Target, a four helix bundle protein from the Bacteroidota/Chlorobiota group (residues unprefixed): MSSYKDLDIYQISLSLFLKTHPFTLKLPKHELYELGNQLRRSSDSVNTNIVEGYGRRSYKNDFIKFLVYSEASCLETISHLEKIKVLYPYLSQESEDLLNNYNLLGGKIHSFKEYVRSKWRC

Starting antibody Fv (heavy chain H:, light chain L:, each numbered sequentially): VH: QVQLQQSGPRLVRPSQTLSLTCAISGDSISSSSADWSWIRQSPSRGLEWLGRTHYYRSWNNEYAVSVKSRITVNPDTSRNQFTLQLNSVTPEDTALYYCARLKFFEGGDYFDYWGQGTLVTVSS VL: QSALTQPASVSGSPGQSITISCTGTSSDIFDANLVTWYQQHPDKAPKVLLYYVDKRASGVSSRFSGSKSGNTASLTISGLQAEDQADYHCSSRADIPTIVFGGGTKLTVL

The two are predicted to dock like this:
């Protein structure tokens, strides 16, 4: 593995951010700086924590720590999408689709974190 | 050693529901490191992924657009198995049906274990 | 119906190299970085050869290699052998949660 770009969790989290960002612009105007902002920040954090963890990969415990942060940001993103799904029925299907994608990503981040814990060589 | 054992009827009449079961041994259906999928194969369409169920904090399902209105995949944690239900079948649903595990590996994912396959014929 | 296009058939003689292509129709349907290749012998379930374009699954011969260029991923089989006669399928994700397969390629070893 020669770059963080070789990680599927990097590619998936980037792709999901690029879908989540314009999705937030479909929210009512008052949400732009409220739920919309929170969702944009948490979805971006899923990706950037993977990148930072990879940059620290010489220190196994640091790599794991940032993968934990990434997984937590994934859960936060799911929580925001659950609220949007209930609050804004016109977005409920797209919220559900994104939520399911972040659940898949969360499982993949968790699996990679456990691989790092058991087999990563510094 | 993971094994996937399929069961279910091999002949289904048009307009009925196709129902198949996949029993898992050597892994848990609740594993967060894998998806549990149904895939079918026919001469005219080749391999076609139909849908999956996956547990991560809650159960999540995703279905192929082509069958989304007719399909349900249900996990059964007490029996460590999952089912396919495909409603309102037509002869175009005739295919060899597989269940498969999509395992999350370091650097990617792929289907590493498959059931034995069930050839389902939809015919009057 | 398939978002991934493969040639219907390819052929080669023992010892030669052959290449099978897998081309996506659009970037929002095909992620070339997530391409997986499966080999399927008659009456058997598919078996993974390569994932993530070029990474070999455990136990897969180094005669199987992968690459990509633009919207096309390629499987190359070098030193072709009679047992390589099979169907070959590529897969990728259409959108993140959905998985698509190419139409399949029948390889004949002459």
């Amino acid at each position: 593995m020669s770059s963080y770009k070789d990680l599927d969790i990097y590619q998936i989290s980037l792709s999901l951010f690029l879908k989540t960002h314009p999705f937030t612009l479909k929210l009512p105007k008052h949400e732009l700086y409220e739920l919309g902002n929170q969702l944009r920040r948490s979805s971006d954090s899923v990706n950037t924590n993977i990148v930072e963890g990879y940059g620290r990969r010489s220190y196994k415990n640091d790599f794991i720590k940032f993968l934990v942060y990434s997984e937590a940001s994934c859960l936060e993103t799911i929580s925001h999408l659950e609220k949007i799904k209930v609050l804004y029925p016109y977005l409920s299907q797209e919220s559900e689709d994104l939520l399911n994608n972040y659940n898949l990503l969360g499982g993949k981040i968790h699996s990679f974190k456990e691989y790092v814990r058991s087999k990563w060589r510094c | 050693q993971v094994q996937l054992q399929q069961s279910g009827p091999r002949l289904v009449r048009p307009s009925q529901t196709l129902s198949l079961t996949c029993a898992i041994s050597g892994d848990s259906i609740s594993s967060s490191s894998a998806d549990w999928s149904w895939i079918r194969q026919s001469p005219s369409r080749g391999l076609e992924w139909l849908g999956r169920t996956h547990y991560y904090r809650s159960w999540n399902n995703e279905y192929a657009v082509s069958v989304k209105s007719r399909i349900t995949v249900n996990p059964d944690t007490s029996r460590n198995q999952f089912t396919l239900q495909l409603n309102s079948v037509t002869p175009e649903d005739t295919a060899l049906y597989y269940c498969a595990r999509l395992k999350f590996f370091e650097g990617g994912d792929y289907f590493d274990y498959w059931g034995q396959g069930t050839l389902v014929t939809v015919s009057s | 119906q398939s978002a991934l296009t493969q040639p219907a058939s390819v052929s080669g003689s023992p010892g030669q190299s052959i290449t099978i292509s897998c081309t996506g129709t659009s970037s929002d349907i095909f992620d070339a970085n997530l391409v997986t290749w499966y080999q399927q012998h008659p009456d058997k379930a598919p078996k993974v050869l390569l994932y993530y374009v070029d990474k070999r699954a455990s136990g897969v011969s180094s005669r199987f290699s992968g690459s990509k260029s633009g919207n096309t991923a390629s499987l190359t089989i070098s030193g072709l052998q009679a047992e390589d006669q099979a169907d070959y399928h590529c897969s990728s994700r259409a959108d993140i949660p959905t998985i698509v397969f190419g139409g399949g390629t029948k390889l004949t070893v002459l």

All structures, and all verdicts on whether binding rises, falls or holds, are computed rather than measured.

## Design 1

Problem: Do H:R57S and H:S58R together push the starting antibody's predicted affinity up or down?

Solution: Up, by a lot. H:R57 lay against L75, whereas the serine hydrogen-bonds to N103. H:S58 only grazed N103, but the longer arginine forms a salt bridge with E96, hydrogen-bonds to N100 and rests on L99, despite the positive K85 nearby. H:Y56 also gains contact with L75 and I78. Both edits carry forward into the reference, the best design so far, on which each new design is built.

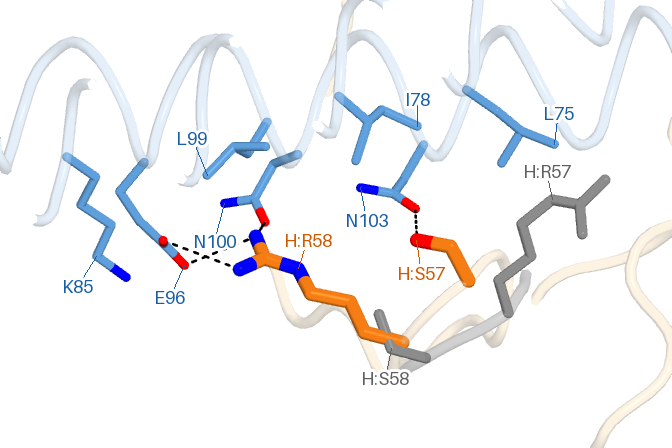
H:R57S and H:S58R near L75, E96, L99, N100 and N103, with old side chains gray, new ones orange and target residues blue. Dashes in these pictures mark polar contacts in a single prediction; some don't hold up in repeat predictions, and the text doesn't count them.

## Design 2

Problem: Would one expect H:Y56S with H:N60L to bind less well than the reference?

Solution: Yes, much weaker binding is expected. H:Y56 hydrogen-bonded to E71 and lay across L75, I78, N103, G106 and G107, while H:N60 hydrogen-bonded to N103. The variant cannot be placed reliably, and either loss could be responsible.

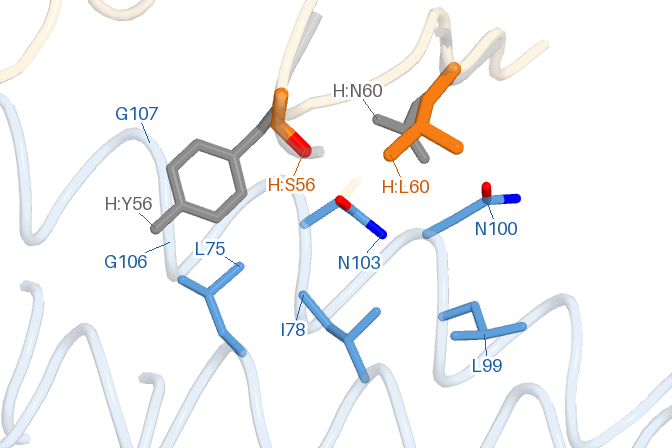
H:Y56S and H:N60L overlaid on the earlier pose, near L75, I78 and N103.

## Design 3

Problem: After H:Y56N alone, does predicted binding go down?

Solution: Yes, steeply, and no dependable pose emerges. Asparagine can hydrogen-bond, but it is probably too short to reach E71 or cover the helix at G106 and G107 as the ring did.

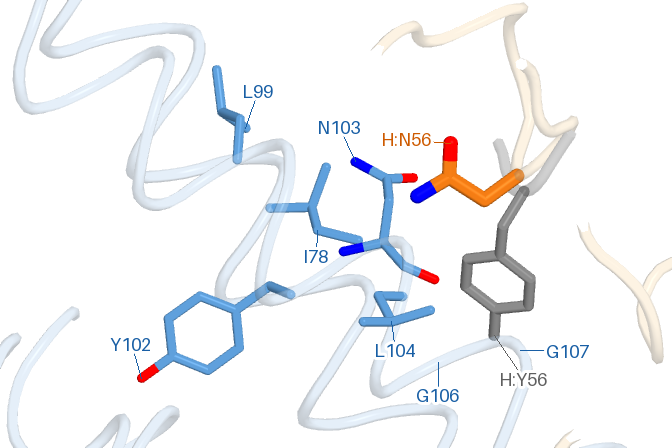
H:Y56N overlaid on the earlier pose, near N103, G106 and G107.

## Design 4

Problem: Which way does H:R58L move predicted affinity?

Solution: Down. Leucine keeps the L99 contact and meets N103, including through a backbone hydrogen bond, but gives up the E96 salt bridge and the N100 hydrogen bond. H:Y56 also leaves I78. These losses seem to outweigh both relief from K85 and new contacts elsewhere, such as H:H54 against L104.

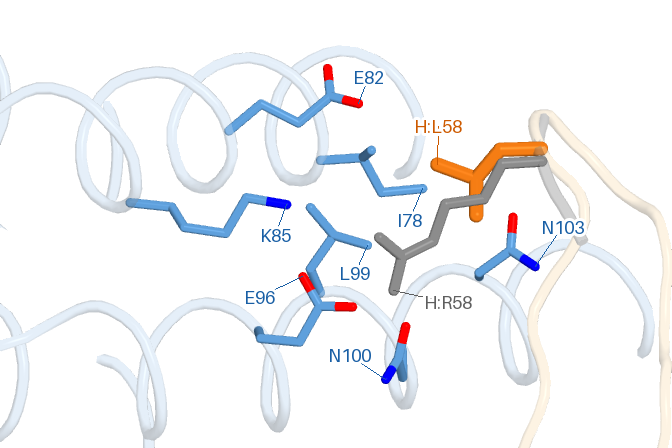
H:R58L with K85, E96, L99, N100 and N103.

## Design 5

Problem: Should H:Y56V be expected to weaken binding relative to the reference?

Solution: Yes, far weaker binding is predicted, with no trustworthy placement. Valine is hydrophobic but lacks tyrosine's broad ring and its hydroxyl for E71, which suggests that nonpolar character alone is insufficient here.

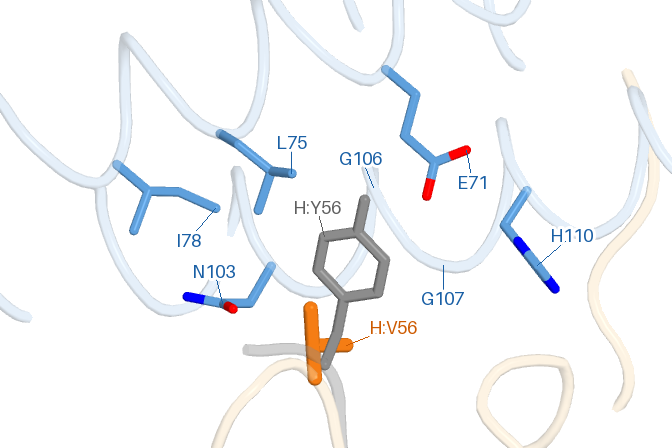
H:Y56V overlaid on the earlier pose, near E71, L75 and H110.

## Design 6

Problem: With H:F104Y, does modelled binding fall?

Solution: No, it stays about level. Either ring lies on L104, G107 and K108. Tyrosine touches S111, where phenylalanine had a backbone hydrogen bond, and contacts around N103 reshuffle. The added hydroxyl finds no evident hydrogen-bond partner, and the reference keeps phenylalanine.

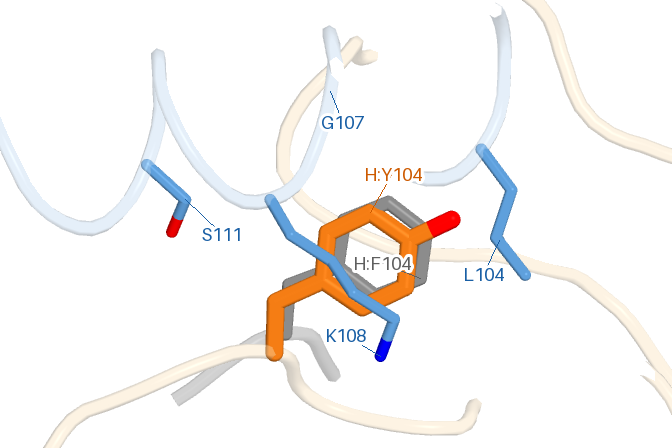
H:F104Y with L104, G107, K108 and S111.

## Design 7

Problem: In your view, do H:H54L and H:N60S raise or lower predicted affinity?

Solution: They raise it. H:H54 merely brushed the target, while leucine settles against L104, a natural hydrophobic partner. The smaller H:S60 preserves the hydrogen bond to N103 and adds contact with N100. The backbones of H:S57 and H:R58 now bond to N103 too, although H:Y56 loses I78 and H:F104 loses its bond to S111. The loop may fit more snugly, but neither edit can be credited alone. Both join the reference.

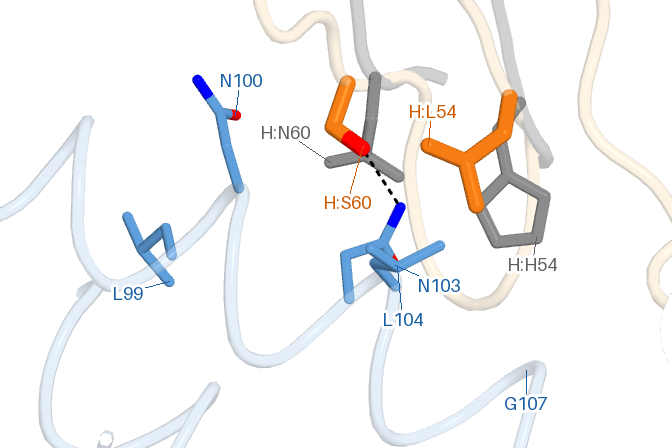
H:H54L and H:N60S with N100, N103 and L104.

## Design 8

Problem: Would one anticipate poorer binding from H:Y55S combined with L:R93I?

Solution: Yes, far poorer binding is anticipated, and the pose is uncertain. L:R93 formed a salt bridge with D8 and leaned on I12, and isoleucine cannot supply that charge. H:Y55 scarcely reached N103, though its ring might support the loop. The two effects cannot be separated.

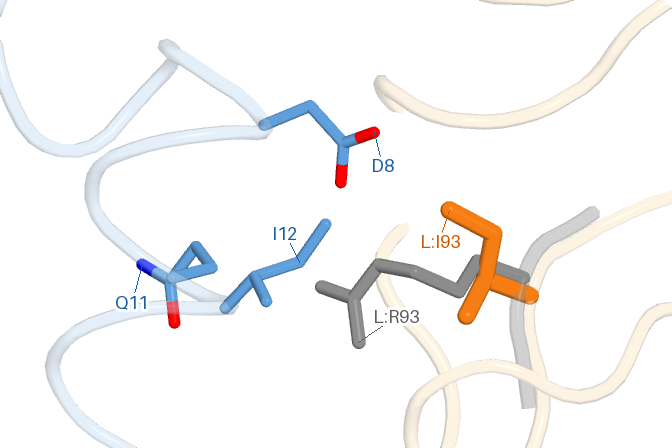
L:R93I overlaid on the earlier pose, near D8, Q11 and I12.

## Design 9

Problem: After H:S33L and L:A32Y, does predicted binding drop?

Solution: Yes, it drops, despite added contacts. H:L33 rests on S111, which serine hardly reached. L:Y32 meets Q11 and hydrogen-bonds to S15, where alanine had no lasting contact. Alongside further gains elsewhere, L:R93 loses its salt bridge with D8 and H:R58 its packing against N103. The extra bulk may disturb interactions worth more than those it creates.

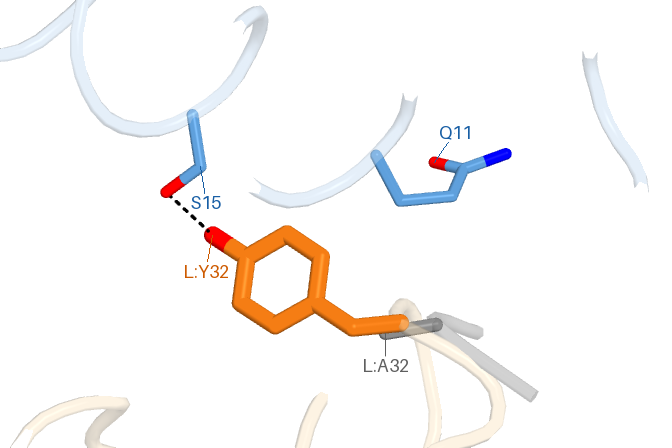
L:A32Y near Q11 and S15, with the old binder overlaid on the new pose.

## Design 10

Problem: Does H:R52V send computed affinity up or down?

Solution: Down, sharply. The arginine only skimmed L104, and valine makes no consistent contact. H:S60 gains a hydrogen bond to N100, while L:R93 comes near the similarly charged K108. These contacts do not explain so large a fall; perhaps H:R52 helps shape the antibody's own loops.

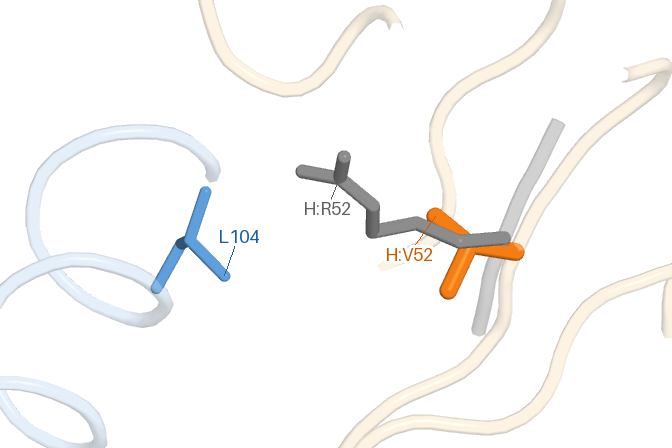
H:R52V with L104.

## Design 11

Problem: Would H:R58L with H:S60L be expected to bind less well than the reference?

Solution: Yes, a large loss is predicted, with no reliable pose. In the reference, H:R58 pairs with E82 and E96 and hydrogen-bonds to N100, while H:S60 hydrogen-bonds to N103. Leucine side chains can do none of this, so they probably suit this polar patch poorly.

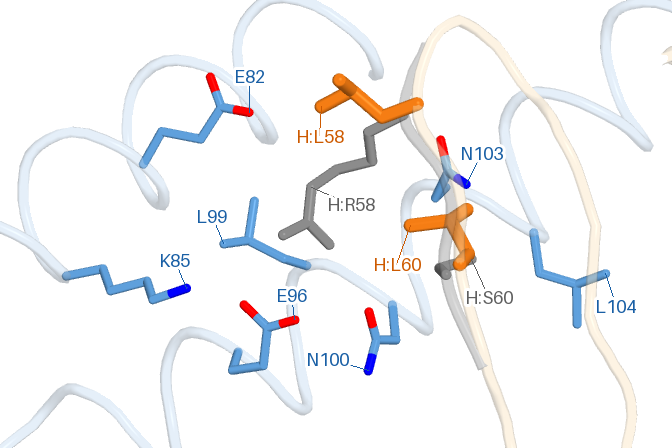
H:R58L and H:S60L overlaid on the earlier pose, near E82, E96, N100 and N103.

## Design 12

Problem: Following H:Y56M and L:I96L, does modelled binding decline?

Solution: Yes, greatly, and the binder's position is unresolved. Methionine offers neither a flat ring nor a hydroxyl for E71. L:I96 touched S15, L16 and N101, where leucine's different branching could also matter, but designs 3 and 5 make the missing tyrosine the likelier cause.

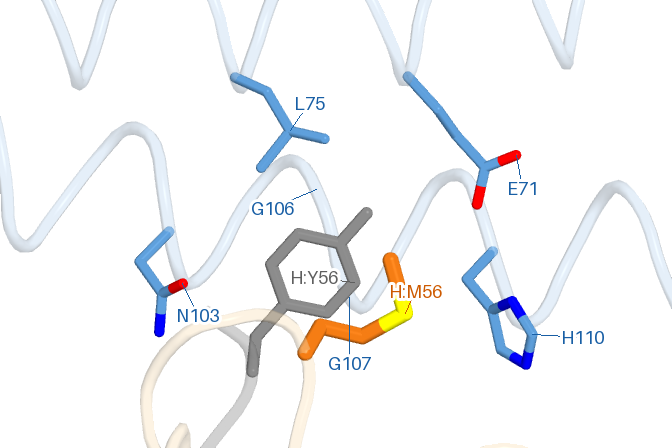
H:Y56M with E71, L75, G106, G107 and H110.

## Design 13

Problem: In which direction do H:E106D and L:L34D push predicted affinity?

Solution: Downward. The shorter H:D106 still touches Y115, as glutamate did. L:L34 lay against D8, and aspartate now puts one negative charge beside another. Repulsion is a plausible cause, though neither edit is tested alone.

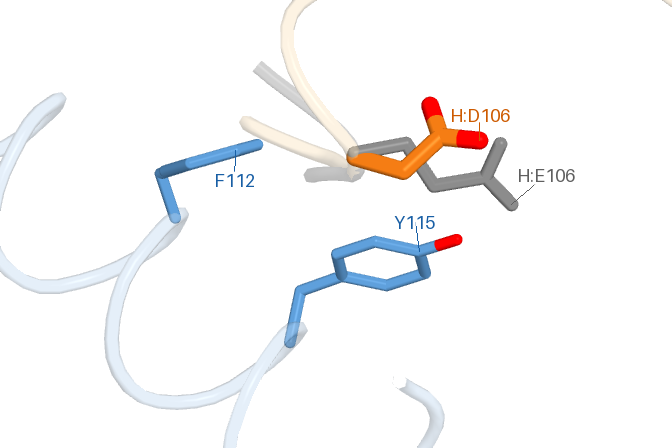
H:E106D with F112 and Y115.

## Design 14

Problem: Would one expect weaker binding from H:S32N?

Solution: No, comparable binding is expected. Serine only grazed G107, H110 and S111, and asparagine just brushes G107 and H110. This edge position seems to contribute little with either residue, and the reference is unchanged.

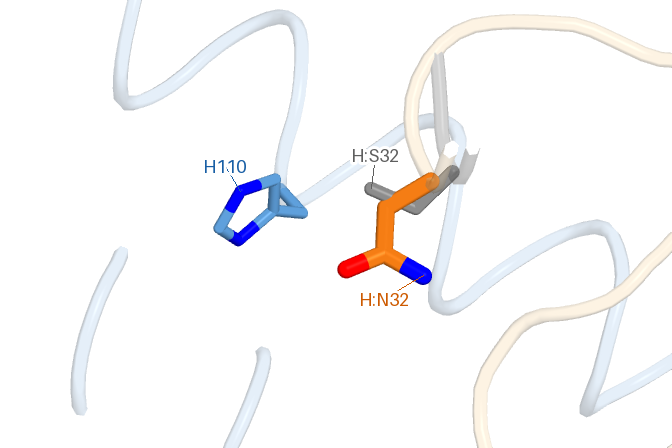
H:S32N with H110.

## Design 15

Problem: After H:S60R, does predicted binding go down?

Solution: Yes, by a wide margin, and no convincing pose is found. Serine sat against N100 and hydrogen-bonded to N103. A long, charged arginine probably cannot fit that close approach.

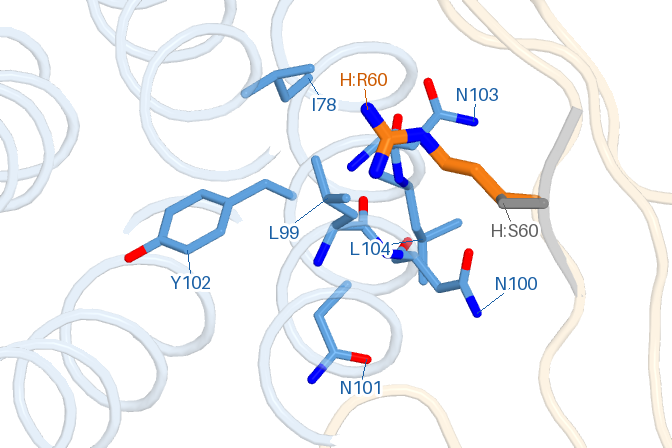
H:S60R overlaid on the earlier pose, near N100, N103 and L104.

## Design 16

Problem: Would you say L:P97T moves predicted affinity up or down?

Solution: Up. Proline rested on L104. Threonine keeps that contact and also touches and hydrogen-bonds to N101, while the H:G108 backbone gains a bond to K108. Having both a methyl and a hydroxyl, threonine seems suited to these adjacent nonpolar and polar residues. The edit is kept.

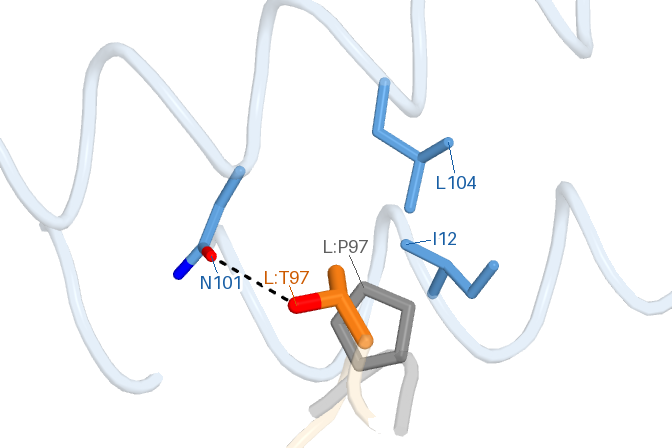
L:P97T with I12, N101 and L104.

## What the target wants

Design 16 is the best overall, with far better predicted binding than the start. It carries H:H54L, H:R57S, H:S58R, H:N60S and L:P97T.

Final sequence: VH: QVQLQQSGPRLVRPSQTLSLTCAISGDSISSSSADWSWIRQSPSRGLEWLGRTLYYSRWSNEYAVSVKSRITVNPDTSRNQFTLQLNSVTPEDTALYYCARLKFFEGGDYFDYWGQGTLVTVSS VL: QSALTQPASVSGSPGQSITISCTGTSSDIFDANLVTWYQQHPDKAPKVLLYYVDKRASGVSSRFSGSKSGNTASLTISGLQAEDQADYHCSSRADITTIVFGGGTKLTVL

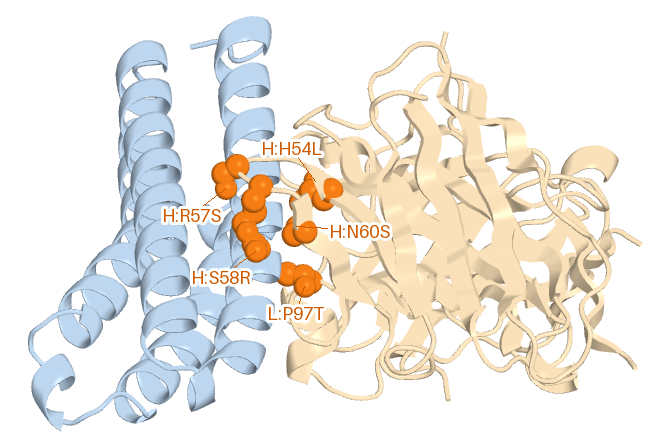
The final complex, with the target pale blue, the binder pale orange and side chains that differ from the start as orange spheres.

The predictions favor an interface built around the second heavy-chain binding loop. Tyrosine at H:56 covers the helix at G106 and G107 and bonds to E71, and arginine at H:58 reaches E82, E96 and N100. Small polar serines at H:57 and H:60 bond to N103, and leucine at H:54 meets L104, although each of these three arrives in a paired edit.

Around that core, the predictions favor threonine at L:97 for N101 and L104, and accept either phenylalanine or tyrosine at H:104. The best model also has salt bridges from L:R93 to D8 and from H:D109 to K108.

They argue against replacing H:Y56, putting leucine at H:58 or arginine at H:60, and trading H:R52 for valine, however little that arginine touches the target. Less certainly, they discourage a negative charge beside D8 and added bulk at H:33 and L:32 together.